The site on this bacterial toxin posed a mixed chemical problem. An N-terminal strand, with backbone groups available for hydrogen bonding, lay beside helices in which leucines sat among lysine and arginine side chains. A binder had to cover nonpolar surface while accommodating the polar backbone and positive charges around it. The binder here was a nanobody of 117 residues. All structures and binding effects described below were computed, and experiments would be needed to confirm them.

Target sequence: MPKYILSTEAQNSLKGIQKFSKENFGKNRTKLYLEELRKQLKALAENPSLGVVREDLKVGFYSHFTGSHTIYYRIPPEYIDIIDVLHQSMDPSRHISN

Starting nanobody: QVQLVESGGGLVQAGGSLRLSCAASGITSSPNVMAWYRQDPGKQRALVARILFLGDIDYDDSVKGRFTISRDNAKNTVHLQMNSLKPEDTAVYYCNAIVGLSGREYWGQGTQVTVSS

Structure prediction before any mutation:
């Protein structure tokens, strides 16, 4: 099993980030940005304590701020579940179930 | 409903190349993991190569530098480029995918790769 698993919502959000970034900043900057997000996801899976508790959203939820986006996740026994990846300007309560 | 369909296997001489392909259908989200396993007669399936949705890759040590795994998330396909093939690479190769947060695992029917000396 991988160290992290992406939800359907997280996959869709990452596709949207790629599309928006490619349309506004071009292919090369988008590649670098997605690589940075991937590195952040791996680092978080290796050390889930990097995030903060977000029980205001749902019991067992955490978030990790990466500057432009925030990663929302849970910590099952053997891996982390990536619930969503949202731009810093978005209201997580609007996009993540309570 | 979820189907994994492999293609590209066959007979090739040592030193040759093959490209395996596998397409996933009947899914509502991209697989978190797509992988190739091999099975020798009388043995358990062994991981050959694995690639995650965002491109993280693991190879078995015996194939590093010779095999390259890649995936196309838009088409839910995974490929294994097998170069510098050896007779010891002869096996049935299985496509594998892990879909959803439940970690549900799916397998293809397998494709025979035979490398003659």
């Amino acid at each position: 099993m991988p160290k992290y698993i992406l939800s359907t919502e997280a996959q869709n959000s990452l596709k949207g980030i790629q599309k928006f970034s490619k349309e506004n900043f071009g292919k090369n900057r988008t590649k670098l940005y997605l690589e940075e997000l991937r590195k952040q996801l791996k680092a978080l899976a290796e050390n889930p304590s990097l995030g903060v508790v977000r029980e205001d959203l749902k019991v067992g939820f955490y978030s990790h701020f990466t500057g432009s986006h925030t990663i929302y996740y849970r910590i099952p026994p053997e891996y982390i579940d990536i619930i969503d990846v949202l731009h810093q300007s978005m209201d997580p309560s609007r996009h993540i179930s309570n | 409903q979820v189907q994994l369909v492999e293609s590209g296997g066959g007979l090739v001489q040592a030193g040759g190349s093959l490209r395996l392909s596998c397409a996933a259908s009947g899914i509502t989200s991209s697989p978190n993991v797509m992988a190739w396993y091999r099975q020798d007669p009388g043995k358990q399936r062994a991981l050959v190569a694995r690639i995650l949705f965002l491109g993280d890759i693991d190879y078995d040590d015996s194939v590093k530098g010779r095999f390259t795994i890649s995936r196309d998330n838009a088409k839910n396909t995974v490929h294994l480029q097998m170069n510098s093939l050896k007779p010891e690479d002869t096996a049935v190769y299985y496509c594998n995918a892990i879909v959803g947060l439940s970690g549900r695992e799916y397998w293809g029917q397998g494709t025979q790769v035979t490398v003659s000396s």

Residues were numbered sequentially along each chain, without an antibody numbering scheme. In the starting model, the nanobody's CDR1 lay against the target's N-terminal strand and the helix following it, CDR2 reached across to the helical surface around target L14 and R38, and CDR3 met target I5, S7 and D81. Each variant was made from, and compared with, the best design up to that point, called the template. All replacements were in the nanobody.

The first variant was D56→E, in CDR2. The aspartate had hydrogen-bonded to target Y4 and formed salt bridges with target R38 and K42. Predicted binding was essentially unchanged, and the starting design remained the template. The glutamate, with the same charge on a side chain one methylene longer, only grazed R38 and K42. The original polar contacts may therefore have contributed little net energy, as often happens when water competes for the same groups.

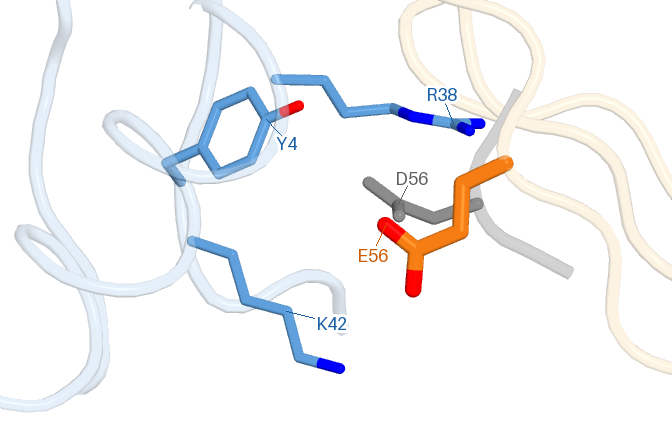
D56→E is shown with target Y4, R38 and K42, with the old side chain in gray, the new one in orange and target residues in blue. These views use one predicted model apiece and draw its polar contacts as dashes; a bond that most other predictions lack is treated as absent in the text.

L54→W + L101→F exchanged leucines for aromatic residues. L54 in CDR2 had rested against target L14 and R38, and L101 in CDR3 against target I5, S7 and D81. This variant came out behind in the prediction and was set aside. No reliable bound arrangement emerged, so its contacts could not be interpreted. Either ring might have been too bulky for its position, but the pair did not reveal which replacement was responsible.

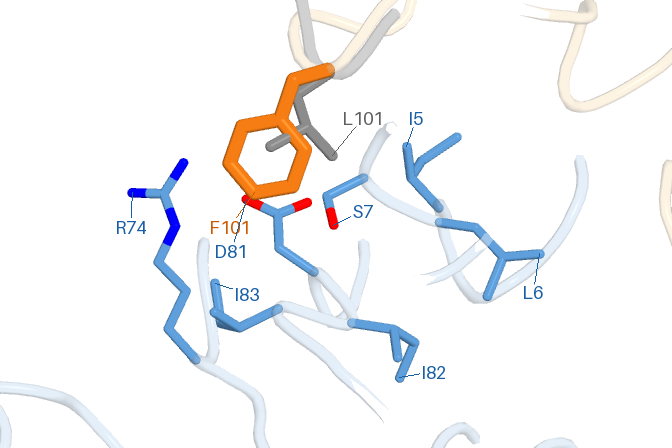
L101→F is shown among target residues including I5, S7, R74 and D81.

Next came L54→M + V99→I. L54 had contacted target L14 and R38, whereas V99 in CDR3 had no consistent partner on the toxin. Predicted binding was improved, and the variant became the template. M54 kept the leucine's contacts and also reached target L41, while I99 stayed out of steady contact. Nearby, binder D56 lost its salt bridge to target K42. The longer, flexible methionine plausibly fitted better among the helical leucines, although an indirect effect of I99 on the CDR3 loop could not be excluded.

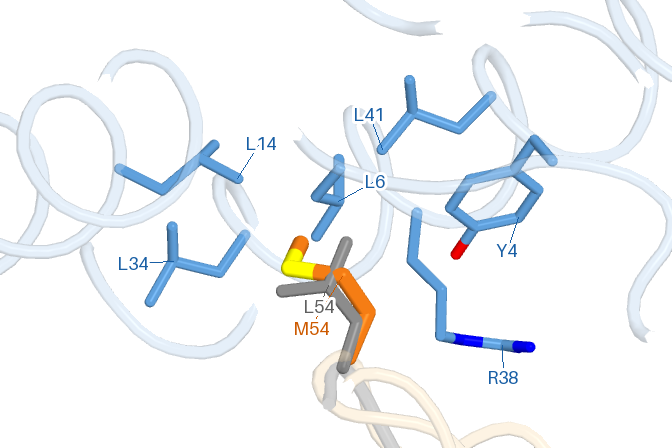
L54→M is shown with target residues including L14, L34, R38 and L41.

L101→E put a negative charge into CDR3. In the template, the leucine had lain against target S7, with its backbone hydrogen-bonded to target Y79. The replacement was predicted to improve binding and was carried forward. E101 still touched S7 and now hydrogen-bonded to the backbone of target T8. Backbone NH groups near the start of a helix often lack partners, and a carboxylate suits them well. That benefit apparently outweighed any repulsion from target E9, which lay close by.

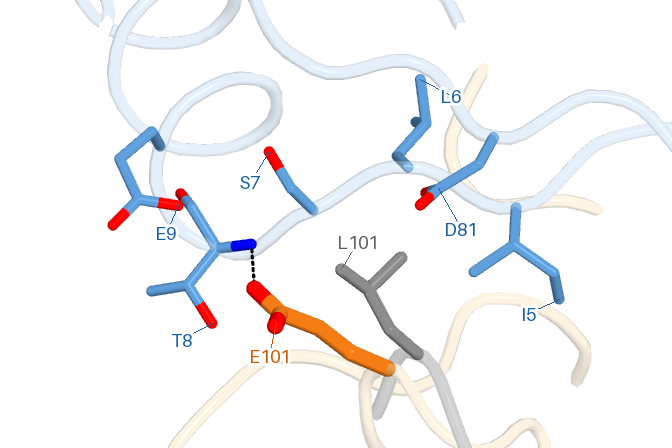
L101→E is shown beside target residues including S7, T8 and E9.

M54→E + D56→W moved an acidic group along CDR2 and added an indole ring. M54 had nestled among target L14, L37, R38 and L41, and D56 had formed a salt bridge with R38. Predicted binding was greatly reduced, so the template stood. The variant could not be placed on the toxin with confidence. Burying a carboxylate among leucines would be costly, and tryptophan might have crowded the neighboring surface, but this variant could not separate those possibilities.

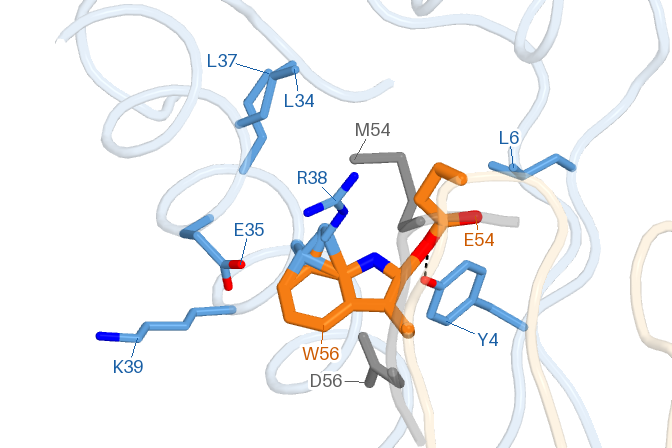
M54→E + D56→W is shown with target residues including Y4, L34, L37 and R38.

L52→R + G100→L altered positions that had made only slight contact: L52 in CDR2 with target Y4, and G100 in CDR3 with target I5. In the prediction the variant fell far behind, and it was dropped. It gave no dependable model of the complex. Arginine would have brought positive charge toward an already basic site, while leucine would have demanded more room and allowed less backbone freedom than glycine. Both explanations remained conjecture.

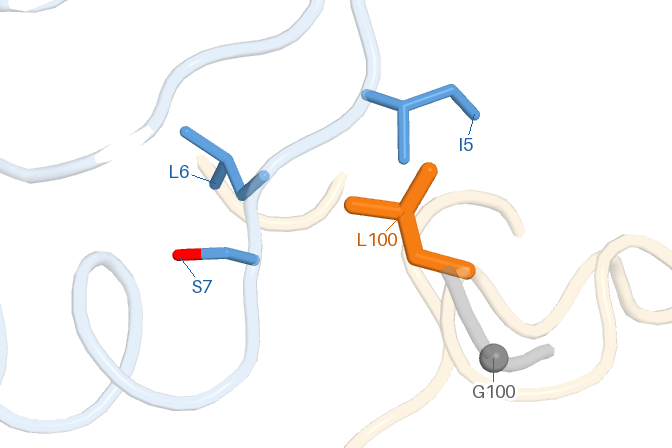
G100→L is shown near target I5, L6 and S7, with the variant superimposed on the template's pose.

S30→D + N32→D + E101→M changed CDR1 and CDR3 together. The backbone of S30 had hydrogen-bonded to target Q11, and N32 had lain along target I5 and L6, bonding to the L6 backbone. E101 had touched target S7 and bonded to the backbone of T8. The combination was predicted to impair binding severely and was not kept. Its position on the target was too uncertain for contacts to be assigned. Lost hydrogen bonds were a possible cause, since aspartate lacks the donor group of asparagine and methionine cannot stand in for a carboxylate.

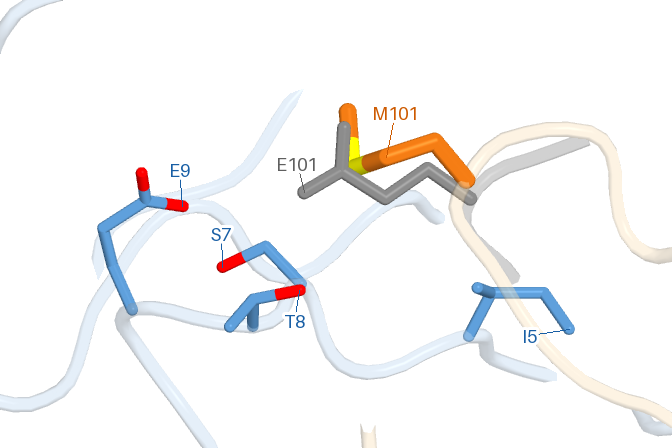
E101→M is shown with target I5, S7, T8 and E9, with the variant overlaid on the template's pose.

N32→S shortened the CDR1 side chain that had contacted target I5 and L6 and hydrogen-bonded to the L6 backbone. This variant came out far behind in the prediction, and asparagine was retained. Serine preserved the hydrogen bond but no longer fitted closely against I5 and L6. Elsewhere, binder F53 lost contact with target L14, binder M54 lost target L41, and binder E101 lost its bond to the target T8 backbone. New contacts from binder S29, R50 and L52 evidently did not compensate. Asparagine seemed to supply both a hydrogen bond and the shape needed to seat the surrounding loops.

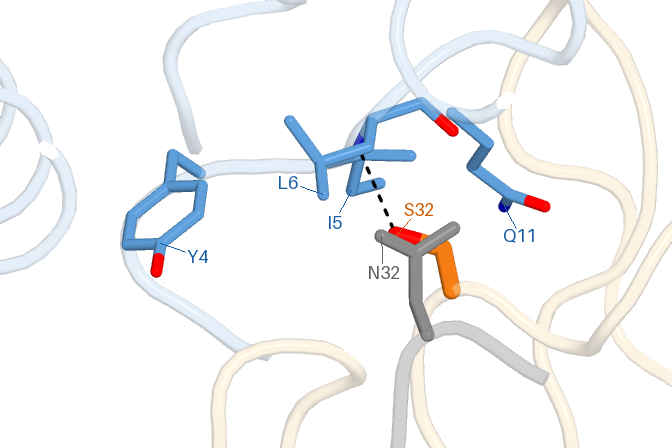
N32→S is shown against target Y4, I5, L6 and Q11.

The next variant was V33→S + L52→Y + G55→D. V33 in CDR1 had rested on target P2, while L52 and G55 in CDR2 had only brushed target Y4 and R38, respectively. It came out ahead in the prediction, and all three replacements entered the template. Y52 lay against target P2 and Y4 and hydrogen-bonded to the backbone of target K3, whereas S33 and D55 made only marginal contact with P2 and R38. Binder Y37 gained a hydrogen bond to the target M1 backbone, binder R50 met P2, and the backbone of binder M54 bonded to R38. In exchange, binder S29 and M54 lost target T8 and L41, respectively, and binder D56 lost its salt bridge to R38. Tyrosine, offering the strand both a ring and a hydroxyl, looked the likeliest contributor, but it was not tested alone.

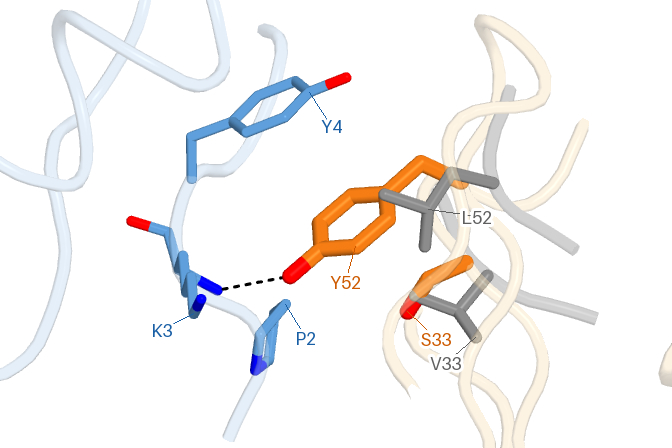
L52→Y + V33→S is shown with target P2, K3 and Y4.

R50→N + F53→Y + E101→F spanned the interface. In CDR2, R50 had touched target P2, and F53 had covered target L6, Q11, L14 and K15. E101 had contacted target T8 and hydrogen-bonded to it. Predicted binding was sharply reduced, leaving the template in place. With no trustworthy bound geometry, the contacts offered no explanation. A shorter reach at position 50, a buried hydroxyl at 53 or the missing hydrogen bond at 101 could each have contributed.

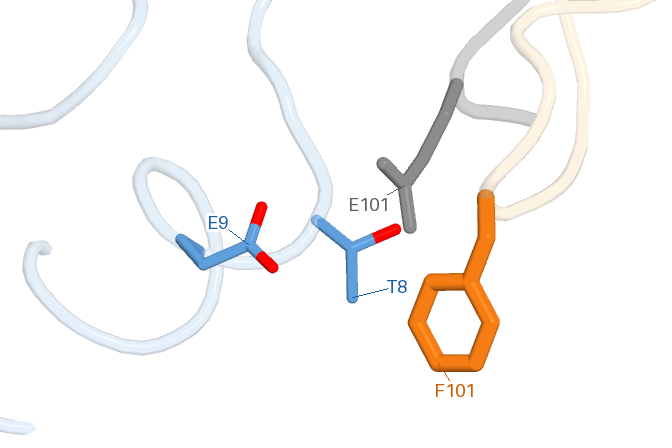
E101→F is shown beside target T8 and E9, with the variant placed on the template's pose.

F53→L substituted an aliphatic side chain for the ring that had lain against target L6, Q11, L14 and K15. The replacement was predicted to impair binding, and phenylalanine stayed. Leucine still reached L6 and Q11 but fell short of L14 and K15. The backbone bond from binder S30 to Q11 also disappeared, as did the close fit of binder D56 against target Y4. Hydrophobicity alone appeared insufficient here, probably because the patch needed the breadth of a ring.

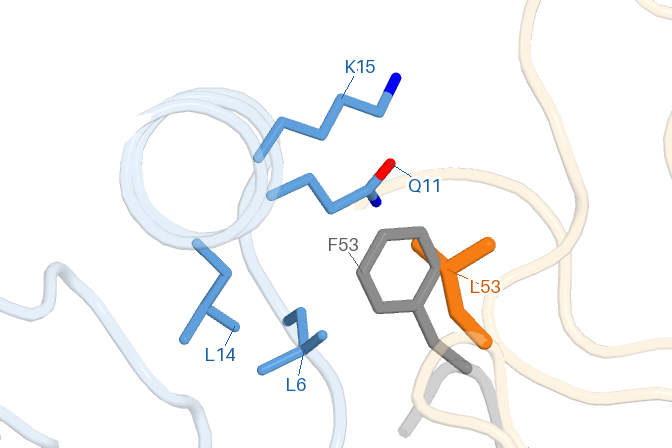
F53→L is shown with target L6, Q11, L14 and K15.

M54→L + D58→E combined conservative replacements in CDR2. M54 had touched target L14 and R38, with its backbone bonded to R38, and D58 had formed salt bridges with target K3 and K42. Predicted binding was reduced, and neither replacement was adopted. L54 reproduced the methionine's contacts, while E58 paired with K3 but not K42. Binder D56 also no longer lay against target Y4, and binder E101 lost its hold on target T8. The longer acid may have been poorly placed to bridge the lysines, although the leucine could have shared responsibility.

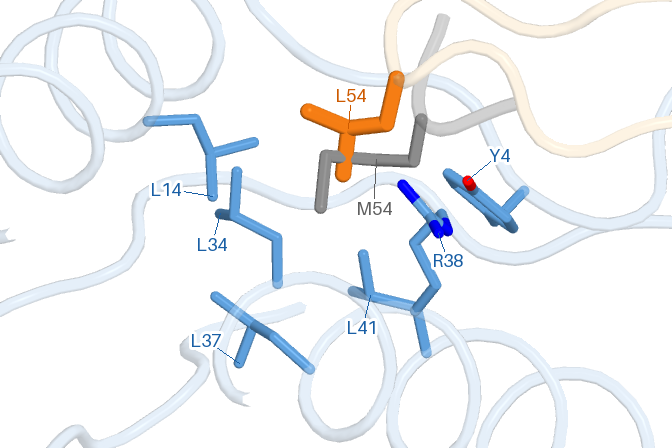
M54→L is shown among target residues including L14, L37, R38 and L41.

D58→Y placed a neutral aromatic residue where the aspartate had paired with target K3 and K42. The prediction put this variant far behind the template, and it was discarded. Tyrosine found no lasting contact with the toxin. Binder Y37 and Y52 lost their hydrogen bonds to the target's N-terminal backbone, and binder R50 left target P2, although binder S29, Y52 and M54 picked up other contacts. The charge pairing at position 58 had probably helped hold the target's N-terminal segment against the nanobody.

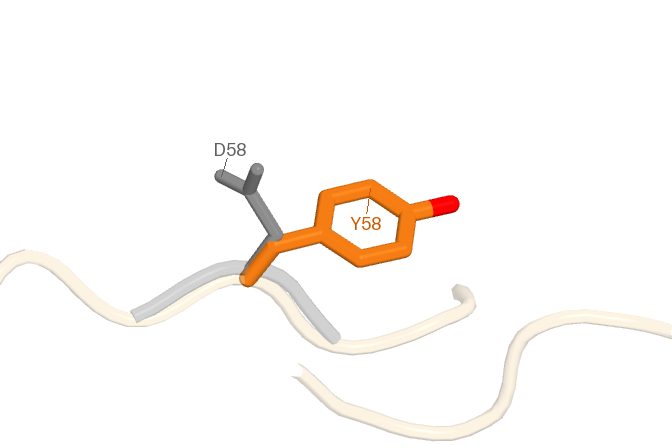
D58→Y is shown with the template superimposed on the variant's pose and no target residue near enough to be drawn.

F53→H introduced a smaller, polar ring in place of the phenyl group that had contacted target L6, Q11, L14 and K15. It was predicted to impair binding greatly, so the template was kept. No convincing bound structure was obtained. Because leucine at this position had cost less, nonpolar character seemed to matter more than aromaticity, perhaps because histidine's nitrogens would have to give up water beside the target's leucines.

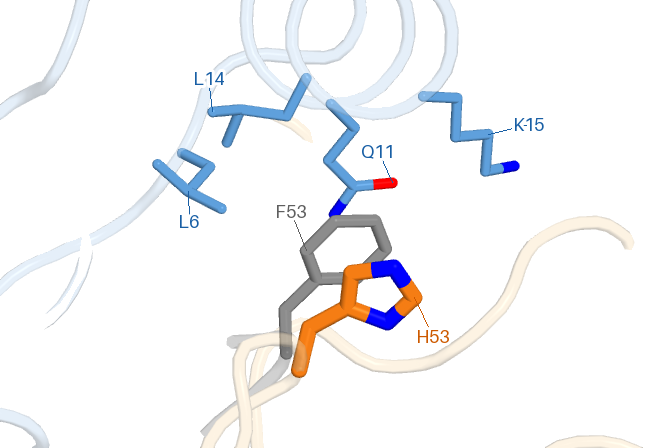
F53→H is shown with target L6, Q11, L14 and K15, with the variant overlaid on the template's pose.

E101→L restored the starting residue where glutamate had touched target T8 and hydrogen-bonded to it. Predicted binding was reduced, and glutamate remained. Leucine lay against target S7 and made no hydrogen bond. The result agreed with the earlier replacement in the opposite direction and supported the inference that the start of this helix favored a polar partner.

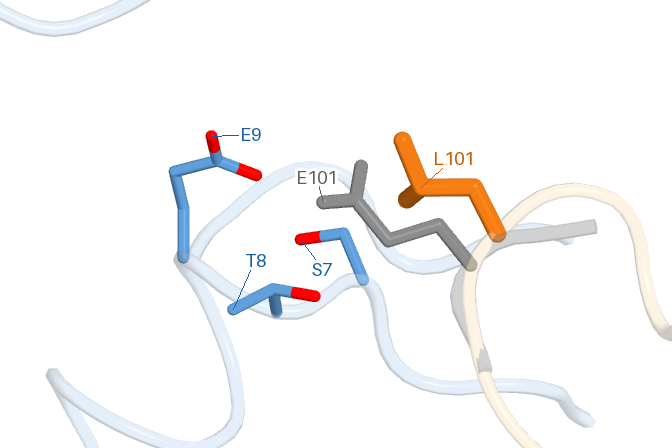
E101→L is shown next to target S7, T8 and E9.

D56→W enlarged a CDR2 residue that had hydrogen-bonded to target Y4 and rested against Y4 and R38. The variant came out far behind in the prediction and was not carried forward. Tryptophan contacted target L14, R38 and L41, on the surface that binder M54 had used, and M54 now reached target Q18 and L34. The backbone of binder I57 gained a bond to R38, but the hydrogen bonds from binder S30, Y52 and M54 to target Q11, K3 and R38, respectively, were lost. Since glutamate had been tolerated here in the starting design despite little contact, the likely problem was bulk that shifted the rest of the interface.

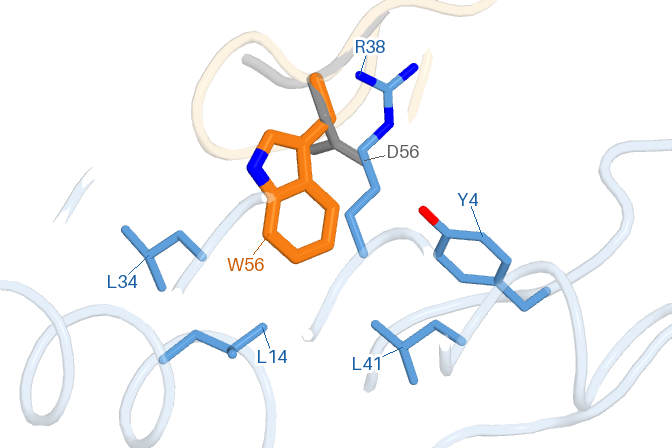
D56→W is shown with target Y4, L14, L34, R38 and L41, with the template superimposed on the variant's pose.

The best design overall carried V33→S + L52→Y + L54→M + G55→D + V99→I + L101→E. It came out far ahead of the starting nanobody in the prediction, although its interface was modelled with only moderate confidence.

Final nanobody: QVQLVESGGGLVQAGGSLRLSCAASGITSSPNSMAWYRQDPGKQRALVARIYFMDDIDYDDSVKGRFTISRDNAKNTVHLQMNSLKPEDTAVYYCNAIIGESGREYWGQGTQVTVSS

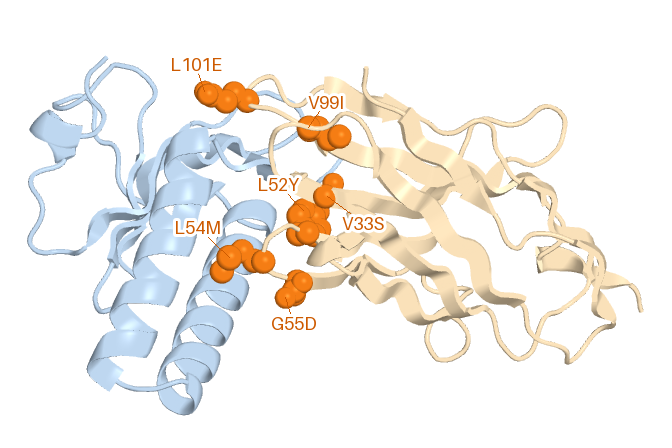
The final complex is shown with the target in pale blue, the nanobody in pale orange and the side chains that differ from the start as orange spheres.

Taken together, the predictions favored a closely fitted nonpolar center surrounded by well-placed polar groups. Single replacements gave the clearest support for four binder positions: a broad, nonpolar phenylalanine at 53 over target L6 and L14, an asparagine at 32 along the target strand, an aspartate at 58 between target K3 and K42, and a glutamate at 101 hydrogen-bonding to target T8. Tyrosine at binder position 52, against target P2 to Y4, and methionine at 54, against target L14 and R38, were also favored, though only in combination with other replacements. Position 56 accepted either acidic residue but not tryptophan. The predictions argued against shrinking the side chain at 32 or 53, making 53 polar, trading the acids at 58 and 101 for aromatic or nonpolar residues, and adding bulk that won local contact at the expense of hydrogen bonds across the interface.